Reshaping a minibinder against the pyrophosphatase PpaX

Our target was PpaX, a pyrophosphatase from Chloroflexota. Its site combined helices, where hydrophobic side chains lay among charged ones, with loops offering further charges and exposed backbone.

Here is the target sequence: MKQNEIILARHFDVSRVKGLLFDVDGTLSDTDDRLIHRISKYLAPIARLHKEQGAHHLARTLVMAMETPANTIYHLFDRVHLDQPLSKIYDWLSRKRNKKKSMQDRFWIIPGVKNMLDDFDGRMRMAVVSARDKDTTHQFLEHFELQQYFDVVVTAQTCNHTKPFPDPVIFAAEQIGLEPAQCVMIGDTIVDVKAGKSAGAQTIAVLCGFGSRRELERAGADLIVESTADIQELFTL

We began with this two-helix, 76-residue binder: DAAADILEAFIEYLFDFLDRHRPAFEKARRYFRDGDDDRDRRERREYFRRYLYYFFYEFFARFRRFMRKLLRRLRR

Predicted complex (target, then binder):
């Protein structure tokens, strides 16, 4: 009996799977918990502000305001050439951020991921398919000694198009010697699901990351599991 | 000071997101502006529009989860 239940199953065919394609952020890595732990230490004095729901209200309002307006933001970029101001702001802030903390302090791994990868090693062909920059992707993998599990690491620099386009999924499948239909794209947002489906791969979505169950279902995920490590149980039989 | 630490943490979150996605954003922007593809400008514009939508979707999905975790910790 498997306690880590499948939350949604559609037309997922375990028997055809020869390759596993993993996202990093929200799937292998928990990039936000470090910042939340830092902030949590200092928020006791802010508890009265939260009690009045000011911060919660602001956060919810910003989220709701931004879920709909992608076209609006696109039109602003088109009309006012915001890409140049954003680049200048980024460069200015990057100079301010120049003193970096230890790499160990910057990376967190989703529980159970390494044990899962150990179990798959030698049984499955595996790849990373990330929209992250090449350097930070490899730094994460090296920090947790995960590079050895992956035959190919696809990053933002690898293909002309990134997720949700199919290009990086197709490329990863080709590099591990498989057709996309023999692969599973594993990720936490609709970006991953759409990329996998567009490539003709099967899709597993994980709830331990950033996407909600509802949006992952709407995007057509073939399987939804609670956490990335729960995938291990799918392939033991 | 707690307020300065919260601001620093938010700025660090913003930079971490931008660092991860800048190469893809810059590539998409160049494809929109400078592509040699003669297919038509509508196709390049549509790619960039879709890319921007999902770029901001990912930012706000992560921000939403970050804020939910933070607010959950505040109620304890």
């Amino acid at each position: 009996m498997k306690q880590n239940e499948i939350i949604l199953a559609r037309h997922f065919d375990v028997s055809r799977v020869k390759g596993l394609l993993f996202d990093v952020d929200g799937t292998l890595s928990d990039t936000d918990d470090r910042l939340i732990h830092r902030i949590s230490k200092y928020l006791a004095p802010i508890a009265r502000l939260h009690k009045e729901q000011g911060a919660h209200h602001l956060a919810r309002t910003l989220v709701m305001a931004m879920e709909t307006p992608a076209n609006t933001i696109y039109h602003l970029f088109d009309r006012v050439h915001l890409d140049q101001p954003l680049s200048k702001i980024y460069d200015w802030l990057s100079r301010k951020r120049n003193k970096k903390k230890s790499m160990q302090d910057r990376f967190w791994i989703i529980p159970g991921v390494k044990n899962m990868l150990d179990d798959f090693d030698g049984r499955m062909r595996m790849a990373v398919v990330s929209a992250r920059d090449k350097d930070t992707t490899h730094q994460f993998l090296e920090h947790f000694e995960l590079q050895q599990y992956f035959d190919v690491v696809v990053t933002a620099q690898t293909c002309n198009h990134t997720k949700p386009f199919p290009d990086p999924v197709i490329f990863a499948a080709e590099q591990i010697g498989l057709e996309p239909a023999q692969c599973v794209m594993i990720g936490d947002t609709i970006v991953d699901v759409k990329a996998g489906k567009s490539a003709g791969a099967q899709t597993i979505a994980v709830l331990c990351g950033f996407g909600s169950r509802r949006e992952l279902e709407r995007a057509g995920a073939d399987l939804i599991v609670e956490s990335t490590a729960d995938i291990q149980e799918l392939f033991t039989l | 000071d707690a307020a300065a630490d919260i601001l620093e943490a938010f700025i660090e979150y913003l930079f971490d997101f931008l660092d991860r996605h800048r190469p893809a954003f810059e590539k998409a922007r160049r494809y929109f502006r400078d592509g040699d593809d003669d297919r038509d400008r509508r196709e390049r514009r549509e790619y960039f529009r879709r890319y921007l939508y999902y770029f901001f979707y990912e930012f706000f999905a992560r921000f939403r989860r970050f804020m939910r975790k933070l607010l959950r910790r505040l109620r304890r």

Every verdict on binding came from a prediction, as did every structure, and nothing was measured. Each variant was made from the baseline, the best design up to that point.

1. We started in helix 2 with Y57→L/R64→H. Binder Y57 lay against target T189, I190 and V191 and hydrogen-bonded to E215, while binder R64 formed salt bridges with target E67 and E215. Introducing the pair decreased predicted affinity. No reliable pose emerged, so we could only suspect that those polar bonds were missed.

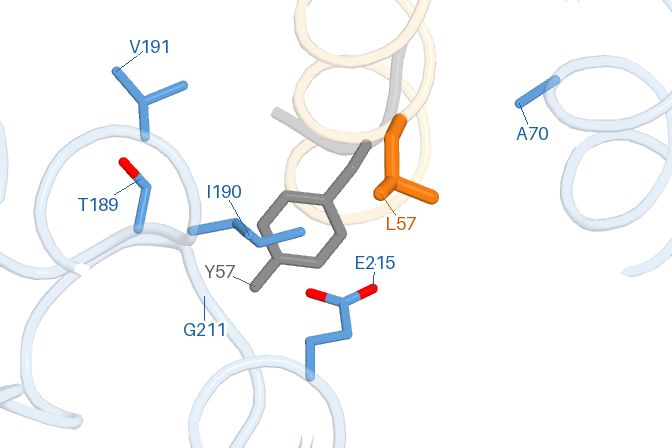
Y57→L near target T189, I190, V191 and E215, with the old side chain gray, the new one orange and target residues blue. The close-ups each come from a single predicted structure, whose polar contacts are dashed; the discussion ignores those that don't recur across predictions.

2. R33→F/R45→Q replaced an arginine in each helix, paired with target D83 and D78 respectively. Modelled in complex, the variant seemed no different as a binder. F33 rested on target D83, Q84 and S87, and Q45 found no lasting partner, suggesting that both salt bridges were dispensable.

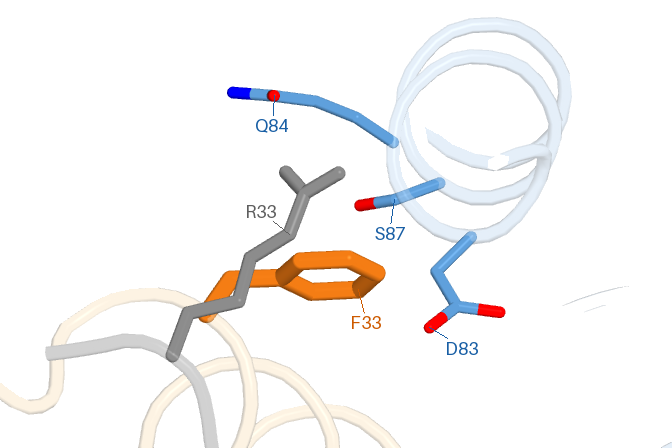
R33→F beside target D83, Q84 and S87, with the old binder laid onto the new pose.

3. Next came D19→F/K27→S in helix 1. D19 bonded to target Y90 and R97, and K27 to the target backbone at A156 and C159. The variant's predicted affinity was maintained. F19 met target T136 and S27 only grazed target N160, so the old bonds apparently were not essential.

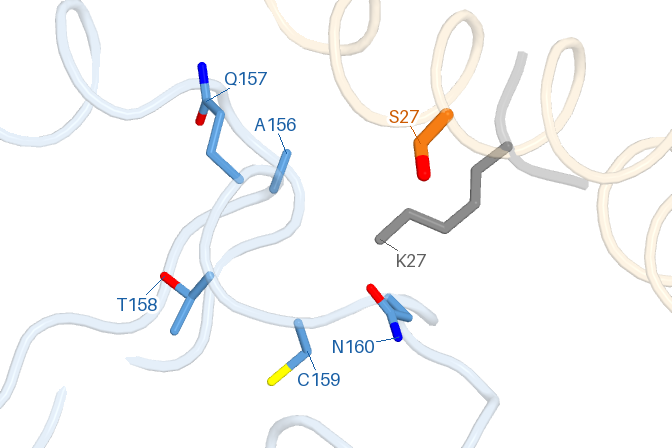
K27→S beside the target loop from A156 to N160.

4. Y13→E changed a helix 1 tyrosine that leaned on target L35. Introducing it increased predicted affinity, and this variant replaced the starting design as baseline. E13 and its binder neighbour D16 both gained salt bridges to target R34, so an acid probably suited this basic spot better than a ring.

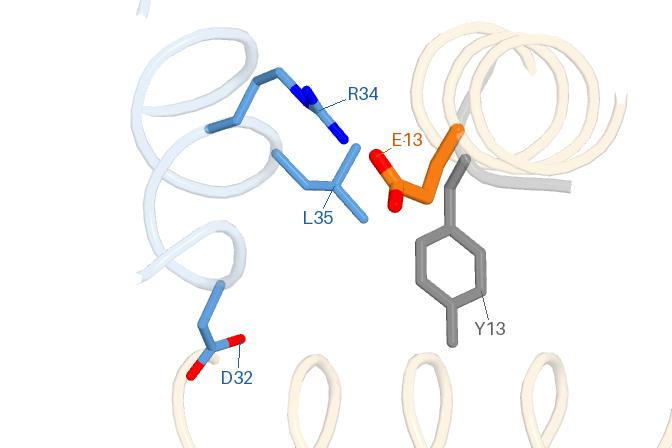
Y13→E with target D32, R34 and L35.

5. Then came R20→D/F60→Y. In helix 1, R20 paired with target D25 but sat near the target's positive R34 and R132; in helix 2, F60 touched target I73. The modelled variant was seemingly a stronger binder and became the baseline. D20 formed salt bridges with target R106 and R132 and a hydrogen bond with T136, while Y60 met target A70. The charge reversal plausibly helped despite the nearby D25, though neither mutation was tested alone.

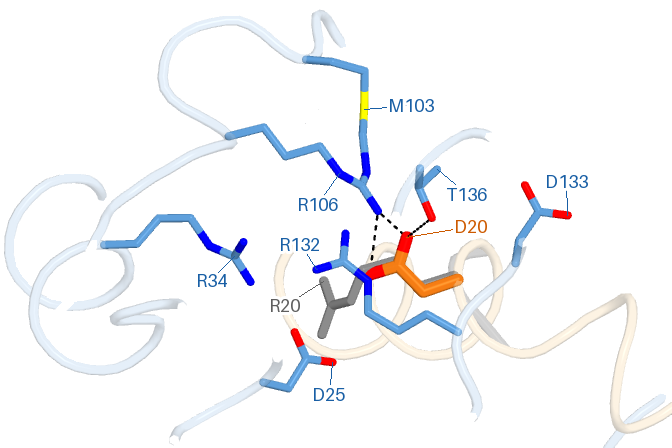
R20→D among target D25, R106, R132 and T136.

6. D5→L/F56→Q altered a helix 1 contact with target Y42 and a helix 2 contact with target L86. The variant's computed affinity decreased. L5 touched target Y42 and P45, while Q56 merely brushed target I73. A polar glutamine may have fitted that hydrophobic surface poorly, but L5 could also have been responsible.

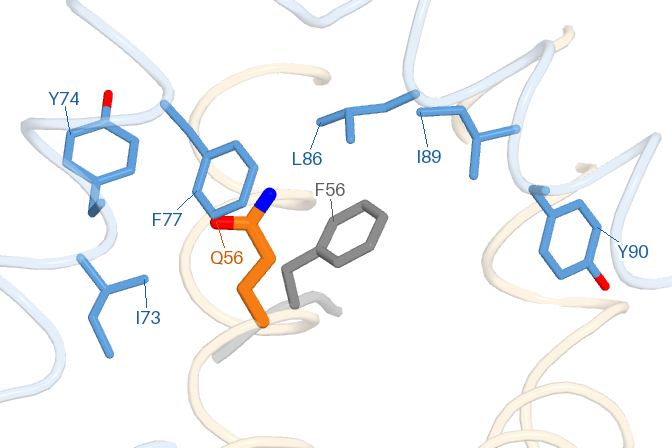
F56→Q among target I73, F77, L86 and Y90.

7. F56→M/R75→V, in helix 2, replaced the same ring on target L86 and an arginine near the like-charged target R60. Introducing both left predicted affinity unchanged. Neither new residue held a steady contact, suggesting that the ring was not required. Binder E13 also lost its salt bridges, a caution against overrating them.

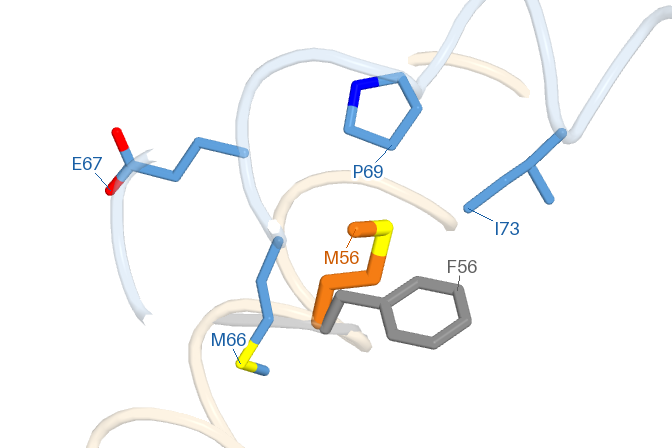
F56→M near target M66, E67, P69 and I73, with the old binder superimposed on the new pose.

8. Y53→G/Y54→A removed two helix 2 rings. Y53 lay on target Y74 and F77, and Y54 on target P164, I190, V191 and K194. In the model, the variant seemed to bind about as well as the baseline. G53 skimmed the target, and A54 touched target Y74 and P164. The contacts did not explain this tolerance.

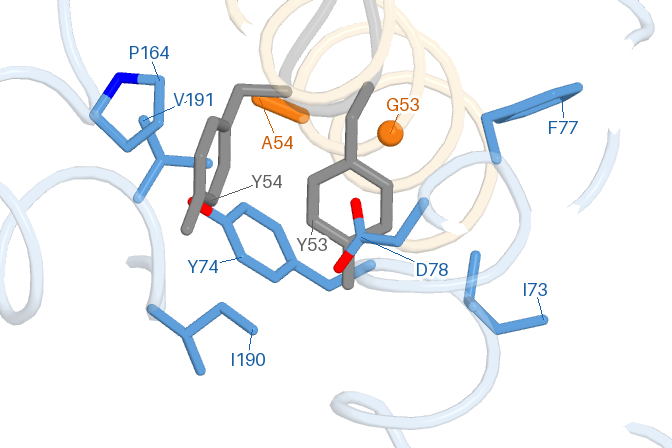
Y53→G/Y54→A with target Y74, F77, P164, I190 and V191.

9. E8→K reversed a helix 1 charge that had no stable target partner in the baseline. The variant's predicted affinity held steady. K8 found no partner either, which probably explained the indifference.

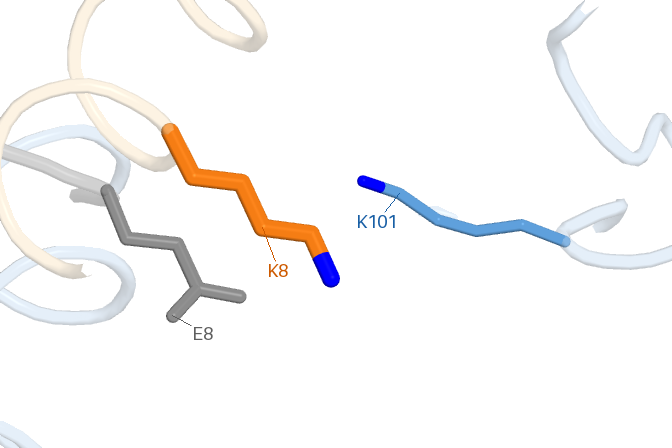
E8→K shown with target K101.

10. I6→E changed a helix 1 isoleucine resting on target I46. Introducing it lowered predicted affinity. E6 paired with target R38 but lay against the target's hydrophobic L35 and I39, and binder D5, A9 and E13 each lost a contact. A charge here probably unsettled the packing of this end of the helix.

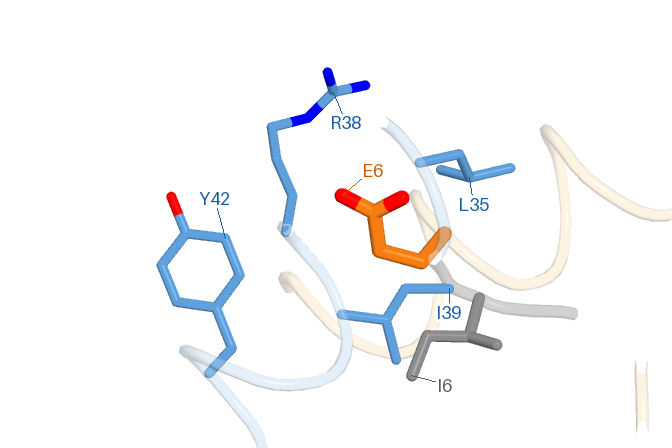
I6→E near target L35, R38, I39 and Y42, with the old binder overlaid on the new pose.

11. In A24→N/R62→L, the helix 1 alanine lightly touched target A131, A156 and T162, and the helix 2 arginine paired with target D25 and lay on F210. As modelled, the variant seemed a far weaker binder. N24 bonded to the backbone of target A131 and L62 kept target F210, but the D25 bridge vanished, as did binder D20's bridge to target R106. Lost charge pairing, crowding by asparagine, or both could have been the cause.

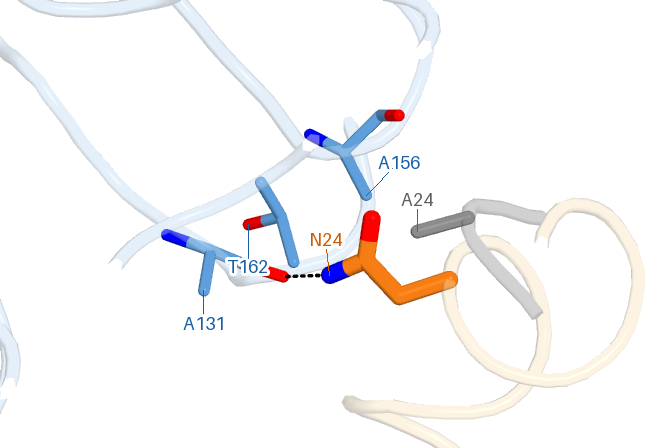
A24→N with target A131, A156 and T162.

12. P23→L/Y47→E followed. P23, in helix 1, touched target D133; Y47, in helix 2, lay on target H161 and F165 and bonded to the backbone of T162. The variant's predicted affinity fell sharply. L23 reached target A156 and Q157, while E47 retained only target F165. Losing the tyrosine's fit against this loop was one plausible reason, and replacing proline may also have altered helix 1.

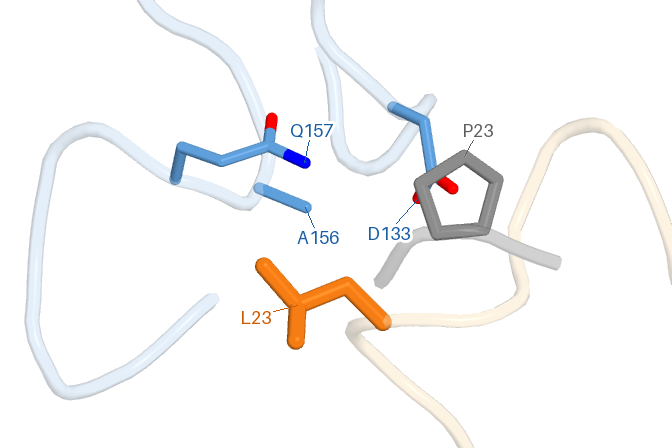
P23→L beside target D133, A156 and Q157.

13. F15→M exchanged a helix 1 ring lying along target K96 and R97. Introducing it left computed affinity about the same. M15 touched target L93 and R97, so a flexible hydrophobic side chain apparently served equally well.

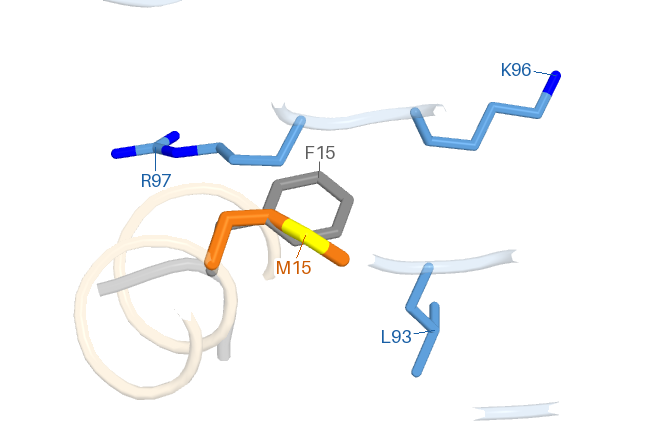
F15→M with target L93, K96 and R97.

14. R50→E/K69→M changed two basic residues in helix 2: R50 touched target F165, and K69 paired with target D32. Modelled with the target, the variant seemed a much stronger binder and became the baseline. E50 kept its contact and added a salt bridge to target K194, while M69 spread across target D32, L35 and I36. Charge matching and hydrophobic packing may both have contributed.

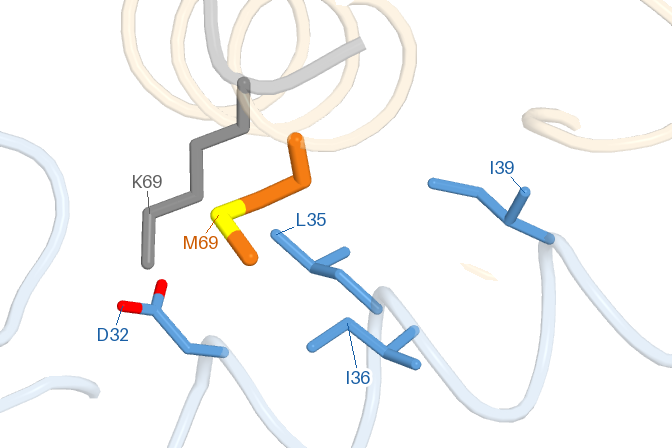
K69→M among target D32, L35, I36 and I39.

15. H21→F/Y54→A replaced a helix 1 histidine on target A131 and the tyrosine spanning target P164, I190, V191 and K194. The variant's predicted affinity decreased. F21 added target D25 and R132, whereas A54 kept only target P164. A nonpolar ring among charges may have been costly, or Y54 may have mattered more here than in variant 8.

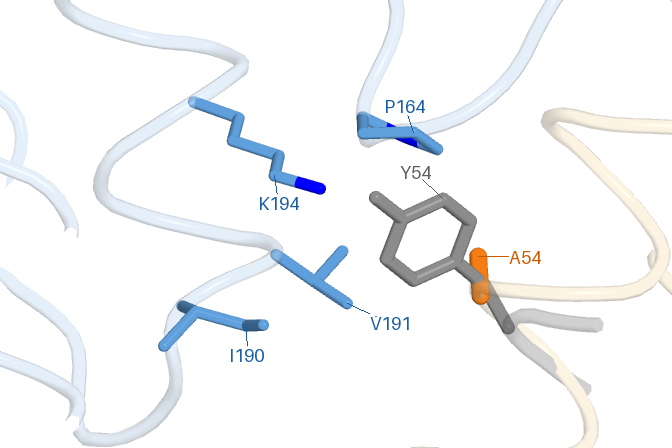
Y54→A with target P164, I190, V191 and K194.

16. In D19→Q/R65→H, D19 scarcely reached target D133, while R65 in helix 2 paired with target D32 and bonded to the target backbone at L207 and G209. Introducing these mutations reduced predicted affinity. Q19 grazed target R97; H65 hydrogen-bonded to target D32 but lost the backbone bonds. Since position 19 had tolerated change before, histidine's shorter reach was the likelier cause.

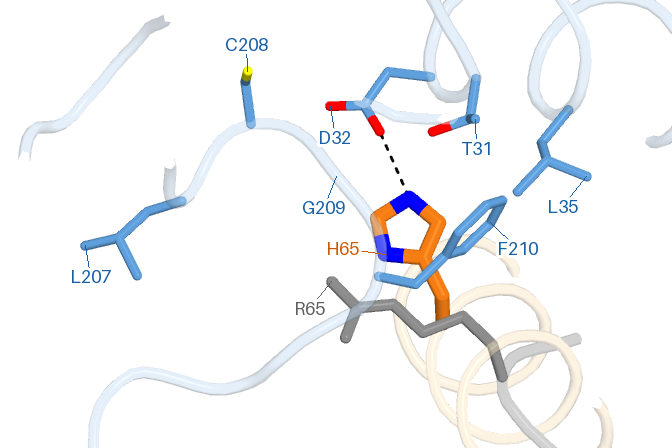
R65→H near target D32, L35, L207, G209 and F210.

17. R73→Y replaced a helix 2 arginine that touched target I39 and hydrogen-bonded to S40. The modelled variant was seemingly no different as a binder. Y73 lay across target I39, S40 and L43, perhaps trading the hydrogen bond for comparable packing.

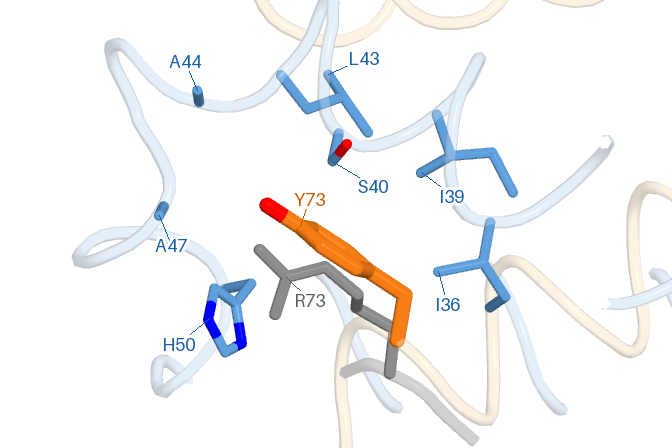
R73→Y beside target I39, S40 and L43.

18. A2→I/Y54→A changed a helix 1 alanine that brushed target L58, along with the tyrosine on target P164, I190, V191 and K194. The variant's predicted affinity declined. I2 met target I46, and A54 again held only target P164. The mutation shared with variant 15 suggested that this baseline relied on Y54, although it was never changed alone.

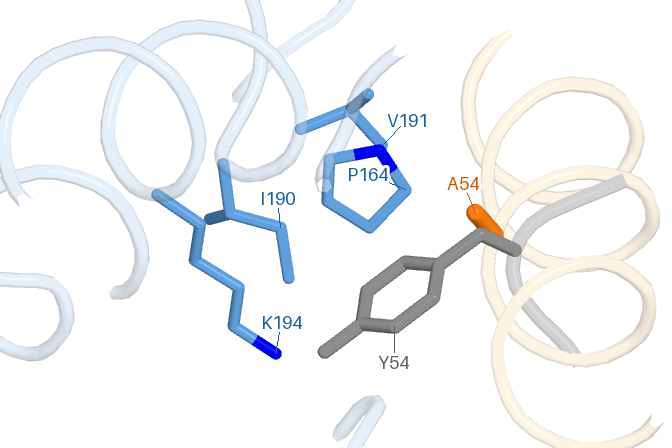
Y54→A facing target P164, I190, V191 and K194.

The best design was therefore variant 14, carrying Y13→E/R20→D/R50→E/F60→Y/K69→M. It was predicted to bind far better than the start, with a confidently modelled interface.

Its sequence was: DAAADILEAFIEELFDFLDDHRPAFEKARRYFRDGDDDRDRRERREYFREYLYYFFYEFYARFRRFMRMLLRRLRR

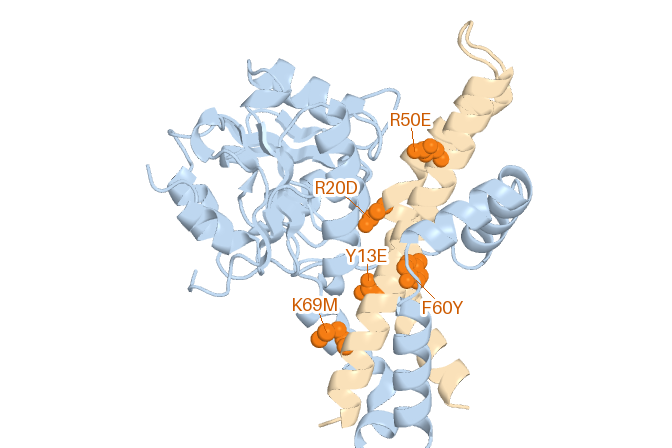
The final complex, with the target pale blue, the binder pale orange and side chains that differ from the start as orange spheres.

So what did this target want? Along helix 1, the predictions favored acids at binder positions 13 and 20, facing target R34, R38, R106 and R132, and a hydrophobic residue at 6. Along helix 2, they favored an acid at 50 near target K194, together with methionine at 69 against target L35 and I36. Only Y13→E earned its gain alone, and the share belonging to Y60 remained unknown.

The predictions also favored keeping binder tyrosines 47, 57 and, in the final setting, 54, along with arginines 62, 64 and 65, which reached target D25, E215 and D32 respectively. That evidence all came from paired mutations. Binder positions 8, 15 and 73 tolerated the substitutions tried. The changes to avoid were an acid at 6, the D5→L/F56→Q pair and, above all, the pairs that enlarged residue 23 or 24 while removing Y47 or R62 from the target's loops.